# Substitutions in a minibinder against a CRM domain-containing protein

The target is a CRM domain-containing protein from Liquorilactobacillus, possibly a single domain of it.

Target sequence: MKKQELNNQQKKWLKSMAHSLRPLIQIGKQGITEIWLQQLEKALNKRELLKVSLLPNAPVTKSQAAELIETKLPANVLQKIGHVLVIYQRSKDKENRYFSEKVKHLSVKE

Starting binder sequence: SFFNKSDDYENAVQIREVGIKDLAKEIEKSGDSKEGKENKKLLKKLEKSFKKFEKKIIEFKKAGLNFEETDDPDIKEFKKLFKELRNRVYAKQ

This is the structural model for those sequences.
Amino acid sequence: MKKQELNNQQKKWLKSMAHSLRPLIQIGKQGITEIWLQQLEKALNKRELLKVSLLPNAPVTKSQAAELIETKLPANVLQKIGHVLVIYQRSKDKENRYFSEKVKHLSVKE
Amino acid sequence: SFFNKSDDYENAVQIREVGIKDLAKEIEKSGDSKEGKENKKLLKKLEKSFKKFEKKIIEFKKAGLNFEETDDPDIKEFKKLFKELRNRVYAKQ
Repeated sequence: MKKQELNNQQKKWLKSMAHSLRPLIQIGKQGITEIWLQQLEKALNKRELLKVSLLPNAPVTKSQAAELIETKLPANVLQKIGHVLVIYQRSKDKENRYFSEKVKHLSVKE
Repeated sequence: SFFNKSDDYENAVQIREVGIKDLAKEIEKSGDSKEGKENKKLLKKLEKSFKKFEKKIIEFKKAGLNFEETDDPDIKEFKKLFKELRNRVYAKQ
């Protein structure tokens, strides 16, 4: 599946929606493994927009994690704030397209 | 496991609450138009349904139940109303 291209208005809206969310997934001492990426993609397919937190013992920086995620998944890393990444991926399941429906709506306004 | 199930329930409520506020903002832009009045009516119905949804998510969290795959009538009604209003407000524009 191809990464969804986002304009500035879409990114701004997604960031505003993510502001109050709690992180759902953590990167620990084992870092980003194939199993971890599979779990992230399953979560993104269910939620589309979520936060990942890096634990103090994570063997990767935020920038390294963001690069690897965007290389391996059709996801957008929207923000890197503190120890948290904000990640968006359009769901393959239409019933889960909670955020991507408005993202599509916003594509006409730019 | 690296997935926080407890925070997933909390996020589910917060996402819907913020989503309803976003819908309210967009509907207010329509003012007193026929479509705007109809959407305001649906929004009030959705807000009442959200109160039931919120209570049910608390129950599902305590019981460890999956709120995405359920036949619970309050959760189903909320999902239906929310999808309907989002389609009316976002998908046409």

All structures and outcomes described here are computed predictions, and binding has not been measured.

## Design 1: N4→L + N11→Q + I58→L + E84→K

With N4→L + N11→Q + I58→L + E84→K, predicted affinity falls sharply from that of the starting binder, which remains the baseline for comparison. In the binder's N-terminal loop, L4 keeps the backbone hydrogen bond to target L24 but stops packing against it. In helix 1, Q11 still bonds to the backbone of target R22, while its packing shifts from target L21 and R22 to L24. Binder positions 58 and 84 make no lasting contact, so the changes at 4 and 11 are the likelier causes.

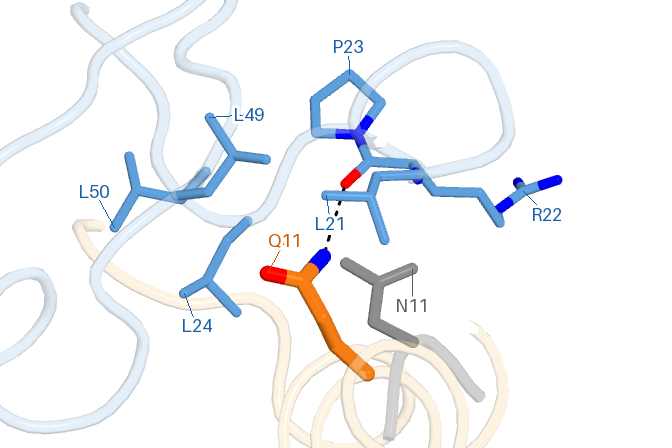
N11→Q beside target L21, R22 and L24, with the old side chain in gray, the new one in orange and target residues in blue. Dashes in these pictures mark polar contacts in a single prediction; the text goes by what most predictions agree on, which may be fewer bonds.

## Design 2: F3→A + Q93→H

The pair F3→A + Q93→H ranks about level with the baseline and is not adopted. The small A3 still rests on target L24 but no longer reaches target A43, and binder N4 loses its hold on target L24. At the binder's C-terminus, H93 gives up only a glancing contact with target V108. The ring at position 3 appears dispensable, perhaps because new contacts, such as binder F2 against target I25, compensate.

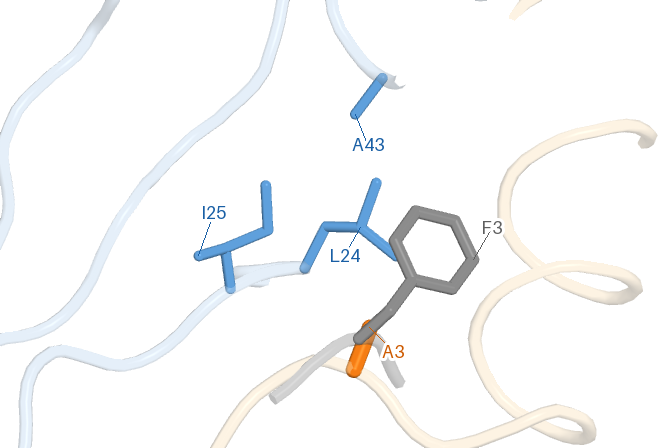
F3→A with target L24, I25 and A43.

## Design 3: D7→M + F82→Y + Y90→R + Q93→I

A design carrying D7→M + F82→Y + Y90→R + Q93→I is expected to be a much weaker binder. It cannot be placed reliably on the target, so only the old contacts offer clues. Methionine cannot keep binder D7's salt bridge to target R22. In helix 3, F82 lay against target Y98, and Y90 against target K102 and H105, where an arginine could meet charge repulsion.

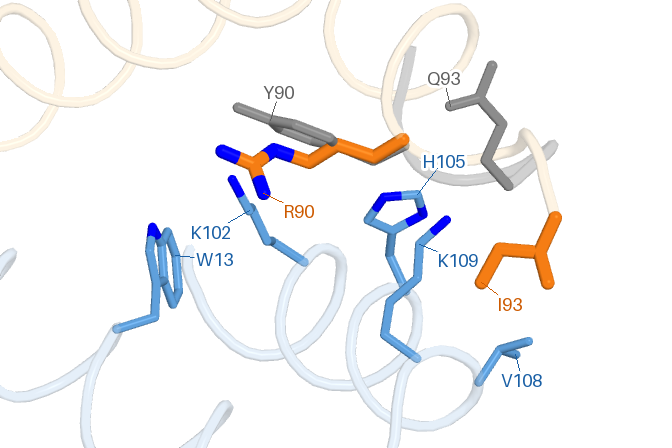
Y90→R and Q93→I laid onto the baseline pose, near target K102, H105 and V108.

## Design 4: F3→I + E26→K

Predicted affinity falls steeply with F3→I + E26→K, and no dependable binding mode emerges. In the baseline, E26 of helix 1 forms a salt bridge with target K102, and lysine would turn that attraction into repulsion. Because position 3 tolerates alanine in design 2, the charge reversal is the stronger suspect, although a branched isoleucine might also fit poorly against target L24.

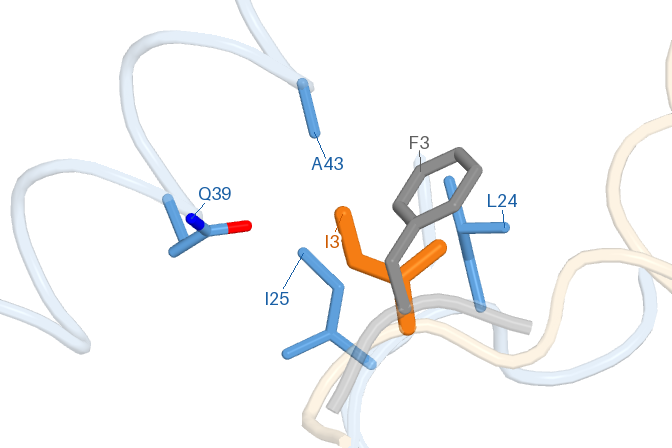
F3→I with target L24, I25, Q39 and A43.

## Design 5: R16→K + N87→E + Y90→M + Q93→A

The combination R16→K + N87→E + Y90→M + Q93→A ranks far worse, and its placement is uncertain. Binder R16, N87 and Q93 only grazed target Y98, E101 and V108, respectively, whereas Y90 was well engaged with target K102 and H105. Altered packing at 90 or a new negative charge near target E101 could be responsible.

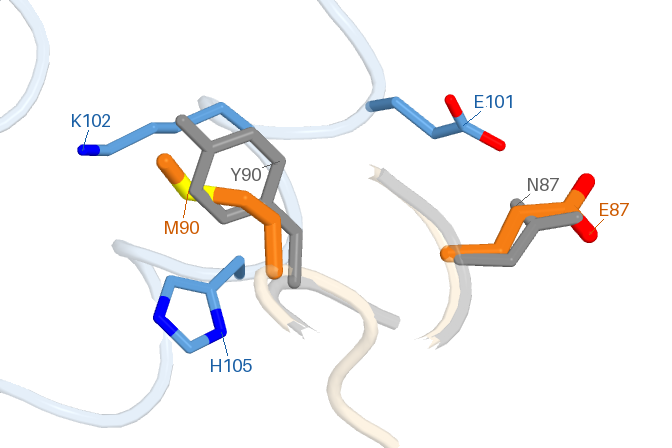
Y90→M and N87→E superimposed on the baseline pose, with target E101, K102 and H105.

## Design 6: D8→I + Y90→L

D8→I + Y90→L is expected to give a far weaker binder. The prediction settles on no clear arrangement of the complex. Isoleucine removes the helix 1 carboxylate that paired with target R47, while leucine replaces the ring lying on target K102 and H105. Losing the salt bridge is a plausible cause, but this design cannot separate the two effects.

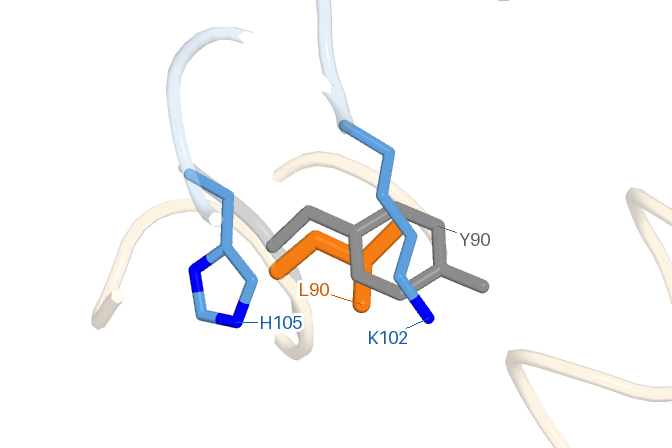
Y90→L placed on the baseline pose beside target K102 and H105.

## Design 7: F2→E + D7→F + N11→V + G19→D

After F2→E + D7→F + N11→V + G19→D, predicted affinity falls a long way, leaving no trustworthy pose. Binder F2 packed against target W36 and Q39, a site that probably suits an aromatic ring better than a carboxylate. The replacements for D7 and N11 also remove polar groups that engaged target R22, and D19 brings a charge near the nonpolar target M17. No one substitution can be singled out.

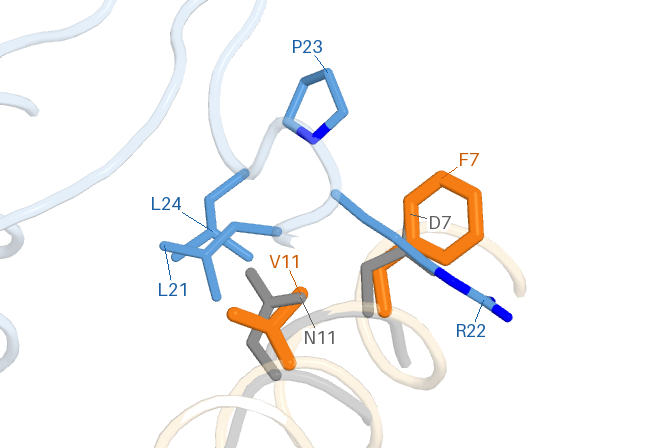
N11→V and D7→F overlaid on the baseline pose, with target L21, R22, P23 and L24.

## Design 8: N11→M + Y90→K

The N11→M + Y90→K design ranks much worse than the baseline. Its contacts are too uncertain to read. Methionine cannot reproduce binder N11's hydrogen bond to the backbone of target R22, and K90 would put a positive charge beside target K102, as arginine would in design 3. Either may contribute.

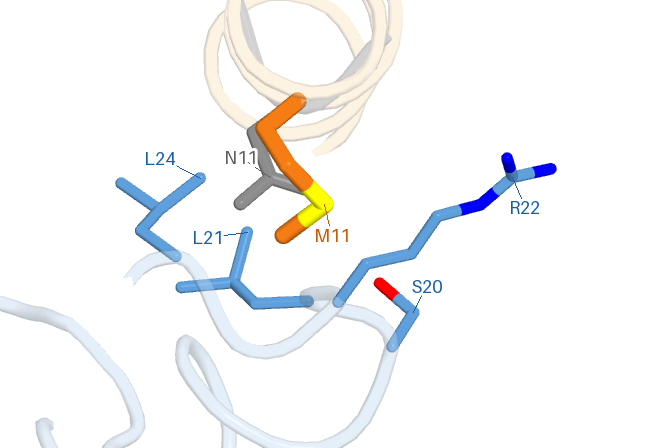
N11→M laid onto the baseline pose, with target S20, L21, R22 and L24.

## Design 9: G19→K + E68→S

Predicted affinity falls with G19→K + E68→S. In helix 1, K19 reaches target Y98 and F99, which glycine could not do. In a binder loop, however, S68 trades packing and a salt bridge with target R47 for a hydrogen bond to target K46. Binder N4 also loses its backbone bond to target L24. These losses may outweigh the added packing, or lysine may be a poor match for the aromatic patch.

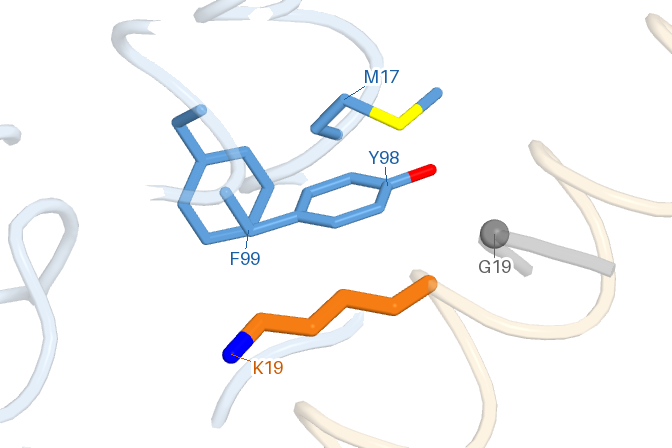
G19→K with target M17, Y98 and F99.

## Design 10: I15→Q + V18→P

With I15→Q + V18→P, the design is expected to be a much weaker binder, and it has no well-defined position on the target. Binder I15 sat among target L21, Y98 and F99, and V18 lay on target M17. Glutamine makes the first site more polar. Proline, which lacks a backbone amide hydrogen, probably does more harm by distorting the middle of helix 1.

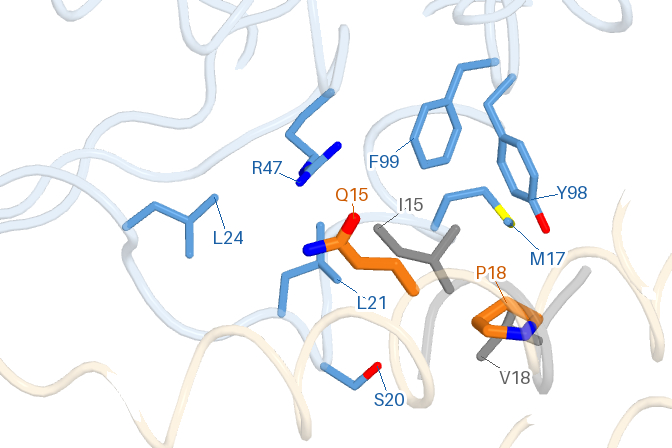
I15→Q and V18→P set onto the baseline pose, near target M17, L21, R47, Y98 and F99.

## Design 11: E68→Q + F82→V

E68→Q + F82→V ranks worse. The neutral Q68 loses the salt bridge to target R47 and only brushes that residue and target N96. In helix 3, the shorter V82 no longer reaches target Y98. Each substitution removes an interaction, so both may share in the decline.

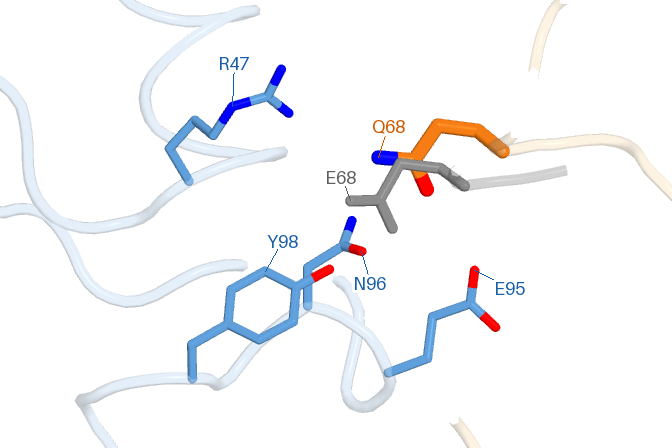
E68→Q with target R47, E95, N96 and Y98.

## Design 12: F2→V + R16→W

F2→V + R16→W brings a large fall in predicted affinity. Binder V2 still touches target W36 and Q39, but its backbone hydrogen bond to the target strand at Q26 is gone. Binder W16 gains packing on target Y98, while binder I15, F82 and R86 all lose theirs. The bulky indole may be displacing that tyrosine's existing partners.

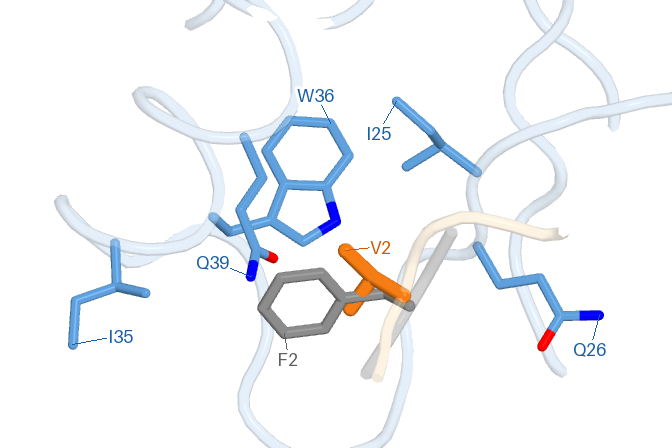
F2→V with target Q26, I35, W36 and Q39.

## Design 13: D8→E + D22→G + E68→Q + Y90→M

The set D8→E + D22→G + E68→Q + Y90→M ranks far worse and yields no reliable complex. Binder D8 and E68 formed salt bridges with target R47, while D22 and Y90 engaged target K102. Disturbing the partners of both basic residues together could explain the result, and glycine may also destabilize helix 1.

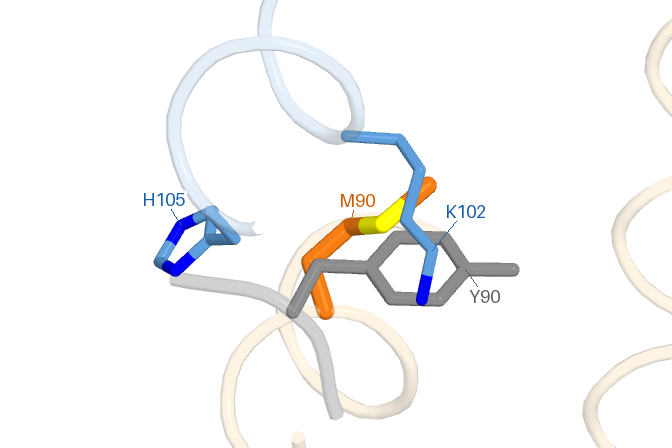
Y90→M with target K102 and H105.

## Design 14: F2→M + E26→W

A weaker binder is expected from F2→M + E26→W, so the starting sequence is still the baseline. Binder M2 lies against target I35, W36 and Q39 but lacks the backbone bond to target Q26. Binder W26 exchanges a salt bridge with target K102 for marginal contact, and the bridge from binder R86 to target E101 also disappears. Nonpolar bulk seems not to repay these polar losses.

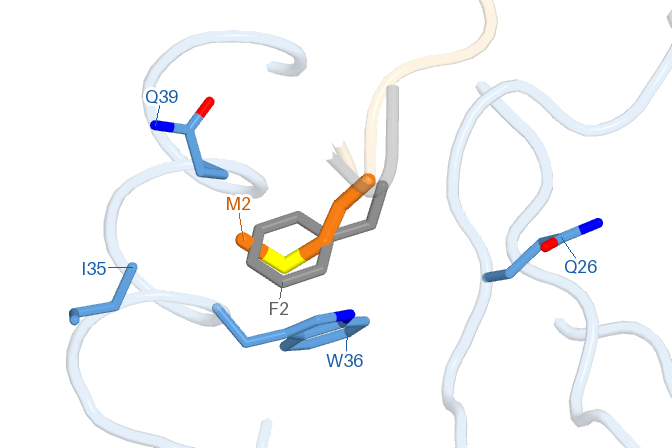
F2→M with target Q26, I35, W36 and Q39.

## Design 15: N11→V + I15→Q

With N11→V + I15→Q, predicted affinity rises, and this design becomes the baseline. Binder V11 gives up the hydrogen bond to the backbone of target R22 and packs against target R22 and L24, while binder Q14 takes over bonding to that backbone. Binder Q15 stays in contact with target L21 and F99 and adds hydrogen bonds to the backbone of target R47 and L49. A polar amide can suit a partly nonpolar site when it finds such partners.

These substitutions also appear in designs 7 and 10, whose poor outcomes may therefore stem from the accompanying changes. Alternatively, V11 and Q15 may help only as a pair.

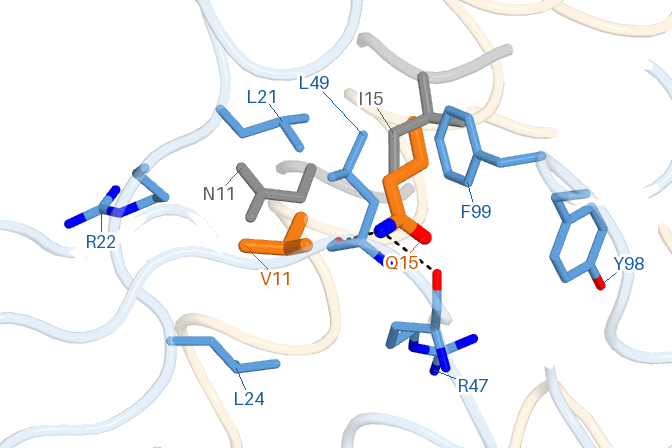
I15→Q and N11→V with target L21, R22, L24, R47, L49 and F99.

## Design 16: D7→A + E26→D

Adding D7→A + E26→D gives a design that ranks better, and both substitutions are carried forward. Binder A7 keeps its packing on target R22 without the salt bridge. That bridge may be expendable because binder E10 now pairs with the same arginine, and alanine favors a helix. The shorter D26 preserves the bridge to target K102. The contacts alone do not clearly explain the gain.

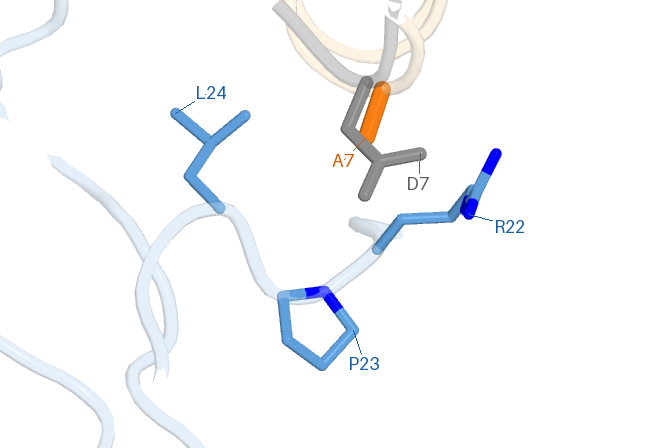
D7→A with target R22, P23 and L24.

## Design 17: E10→D + G19→I + L23→M + Y90→L

The design with E10→D + G19→I + L23→M + Y90→L is expected to be a stronger binder and replaces the baseline. Binder D10 retains the salt bridge to target R22. Positions 19 and 23 previously had little or no contact, but I19 now covers target Y98 and F99, and M23 also reaches target Y98. From helix 3, L90 meets target Y98, E101 and K102.

Nonpolar side chains thus gather around one target ring, a likely source of the gain, though none is tested alone. Leucine at 90, also present in design 6, is evidently acceptable in this setting.

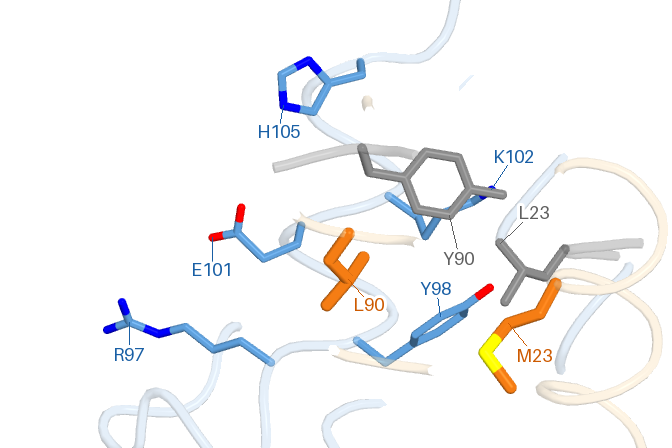
Y90→L and L23→M with target Y98, E101, K102 and H105.

## Design 18: F2→Y + Q15→L + I19→Y + K61→R

Predicted affinity falls with F2→Y + Q15→L + I19→Y + K61→R, and the baseline stands. Binder L15 packs in the same region as glutamine but cannot make its hydrogen bonds to target R47 and L49, a plausible cost. Binder Y2 gains a hydrogen bond to target Q30 while losing contact with target I35 and Q39. Binder Y19 stays on target Y98 and F99, but L90 slips off that tyrosine. Binder R61 makes no persistent contact.

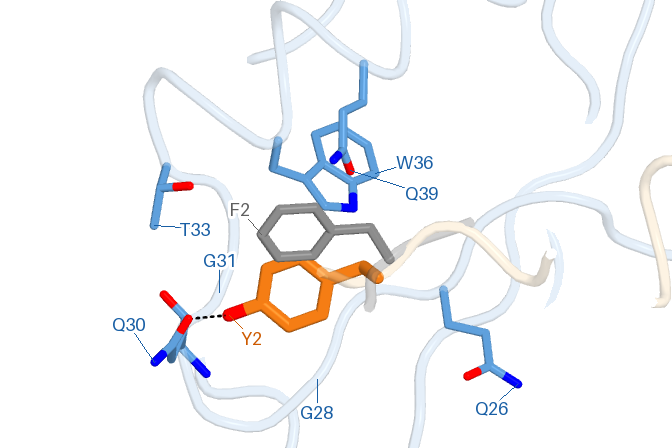
F2→Y with target Q26, Q30, W36 and Q39.

## Design 19: D8→E + I19→V + D22→G + L90→I

D8→E + I19→V + D22→G + L90→I ranks far worse and is set aside. Although E8 keeps its charge, it loses the salt bridge to target R47. Binder G22 forfeits packing on target M17 and Y98, a hydrogen bond to that tyrosine and a salt bridge to target K102. Binder V19 and I90 both still touch target Y98, so replacing the two aspartates probably accounts for much of the decline.

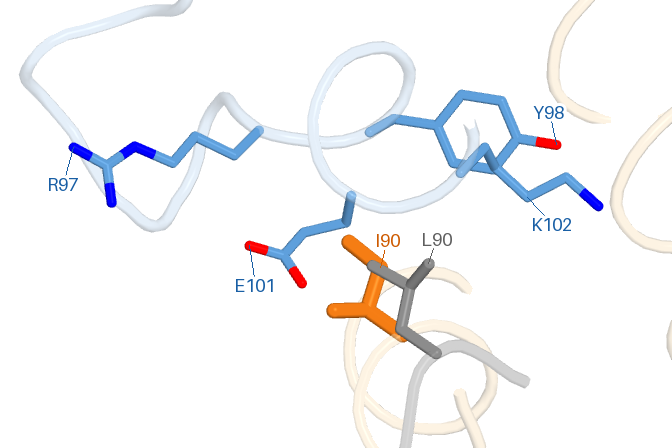
L90→I with target R97, Y98, E101 and K102.

## What this target wants from a binder

Design 17 is the best overall, ranking far better than the start, with a confidently predicted interface. It carries D7→A + E10→D + N11→V + I15→Q + G19→I + L23→M + E26→D + Y90→L.

Final binder sequence: SFFNKSADYDVAVQQREVIIKDMAKDIEKSGDSKEGKENKKLLKKLEKSFKKFEKKIIEFKKAGLNFEETDDPDIKEFKKLFKELRNRVLAKQ

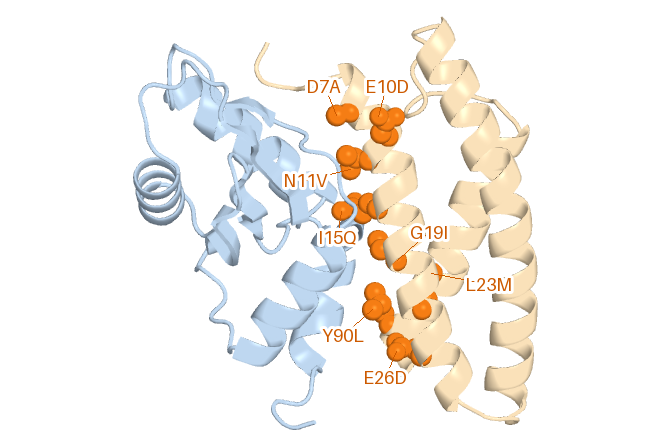
The final complex, with the target in pale blue, the binder in pale orange and side chains that differ from the start as orange spheres.

Every design changes several residues, so preferences at single positions are inferences. The predictions favor an interface built mainly on helix 1, with nonpolar side chains at binder positions 19 and 23, joined by 90 from helix 3, around the target's Y98 and F99 patch. They favor glutamine at 15, bonding to the backbone of target R47 and L49, together with a compact valine at 11. In the N-terminal loop, phenylalanine at 2 fares best, lying against target I35, W36 and Q39 while its backbone pairs with target Q26.

Acidic binder residues are favored opposite the target's basic ones: position 8 faces R47, 10 faces R22, 22 and 26 face K102, and 68 faces K46 or R47. Binder positions 3 and 7 can accept alanine. The predictions argue against replacing binder F2 or D8, removing the charge at 22, 26 or 68, putting positive residues beside target K102, and introducing proline or glycine into helix 1.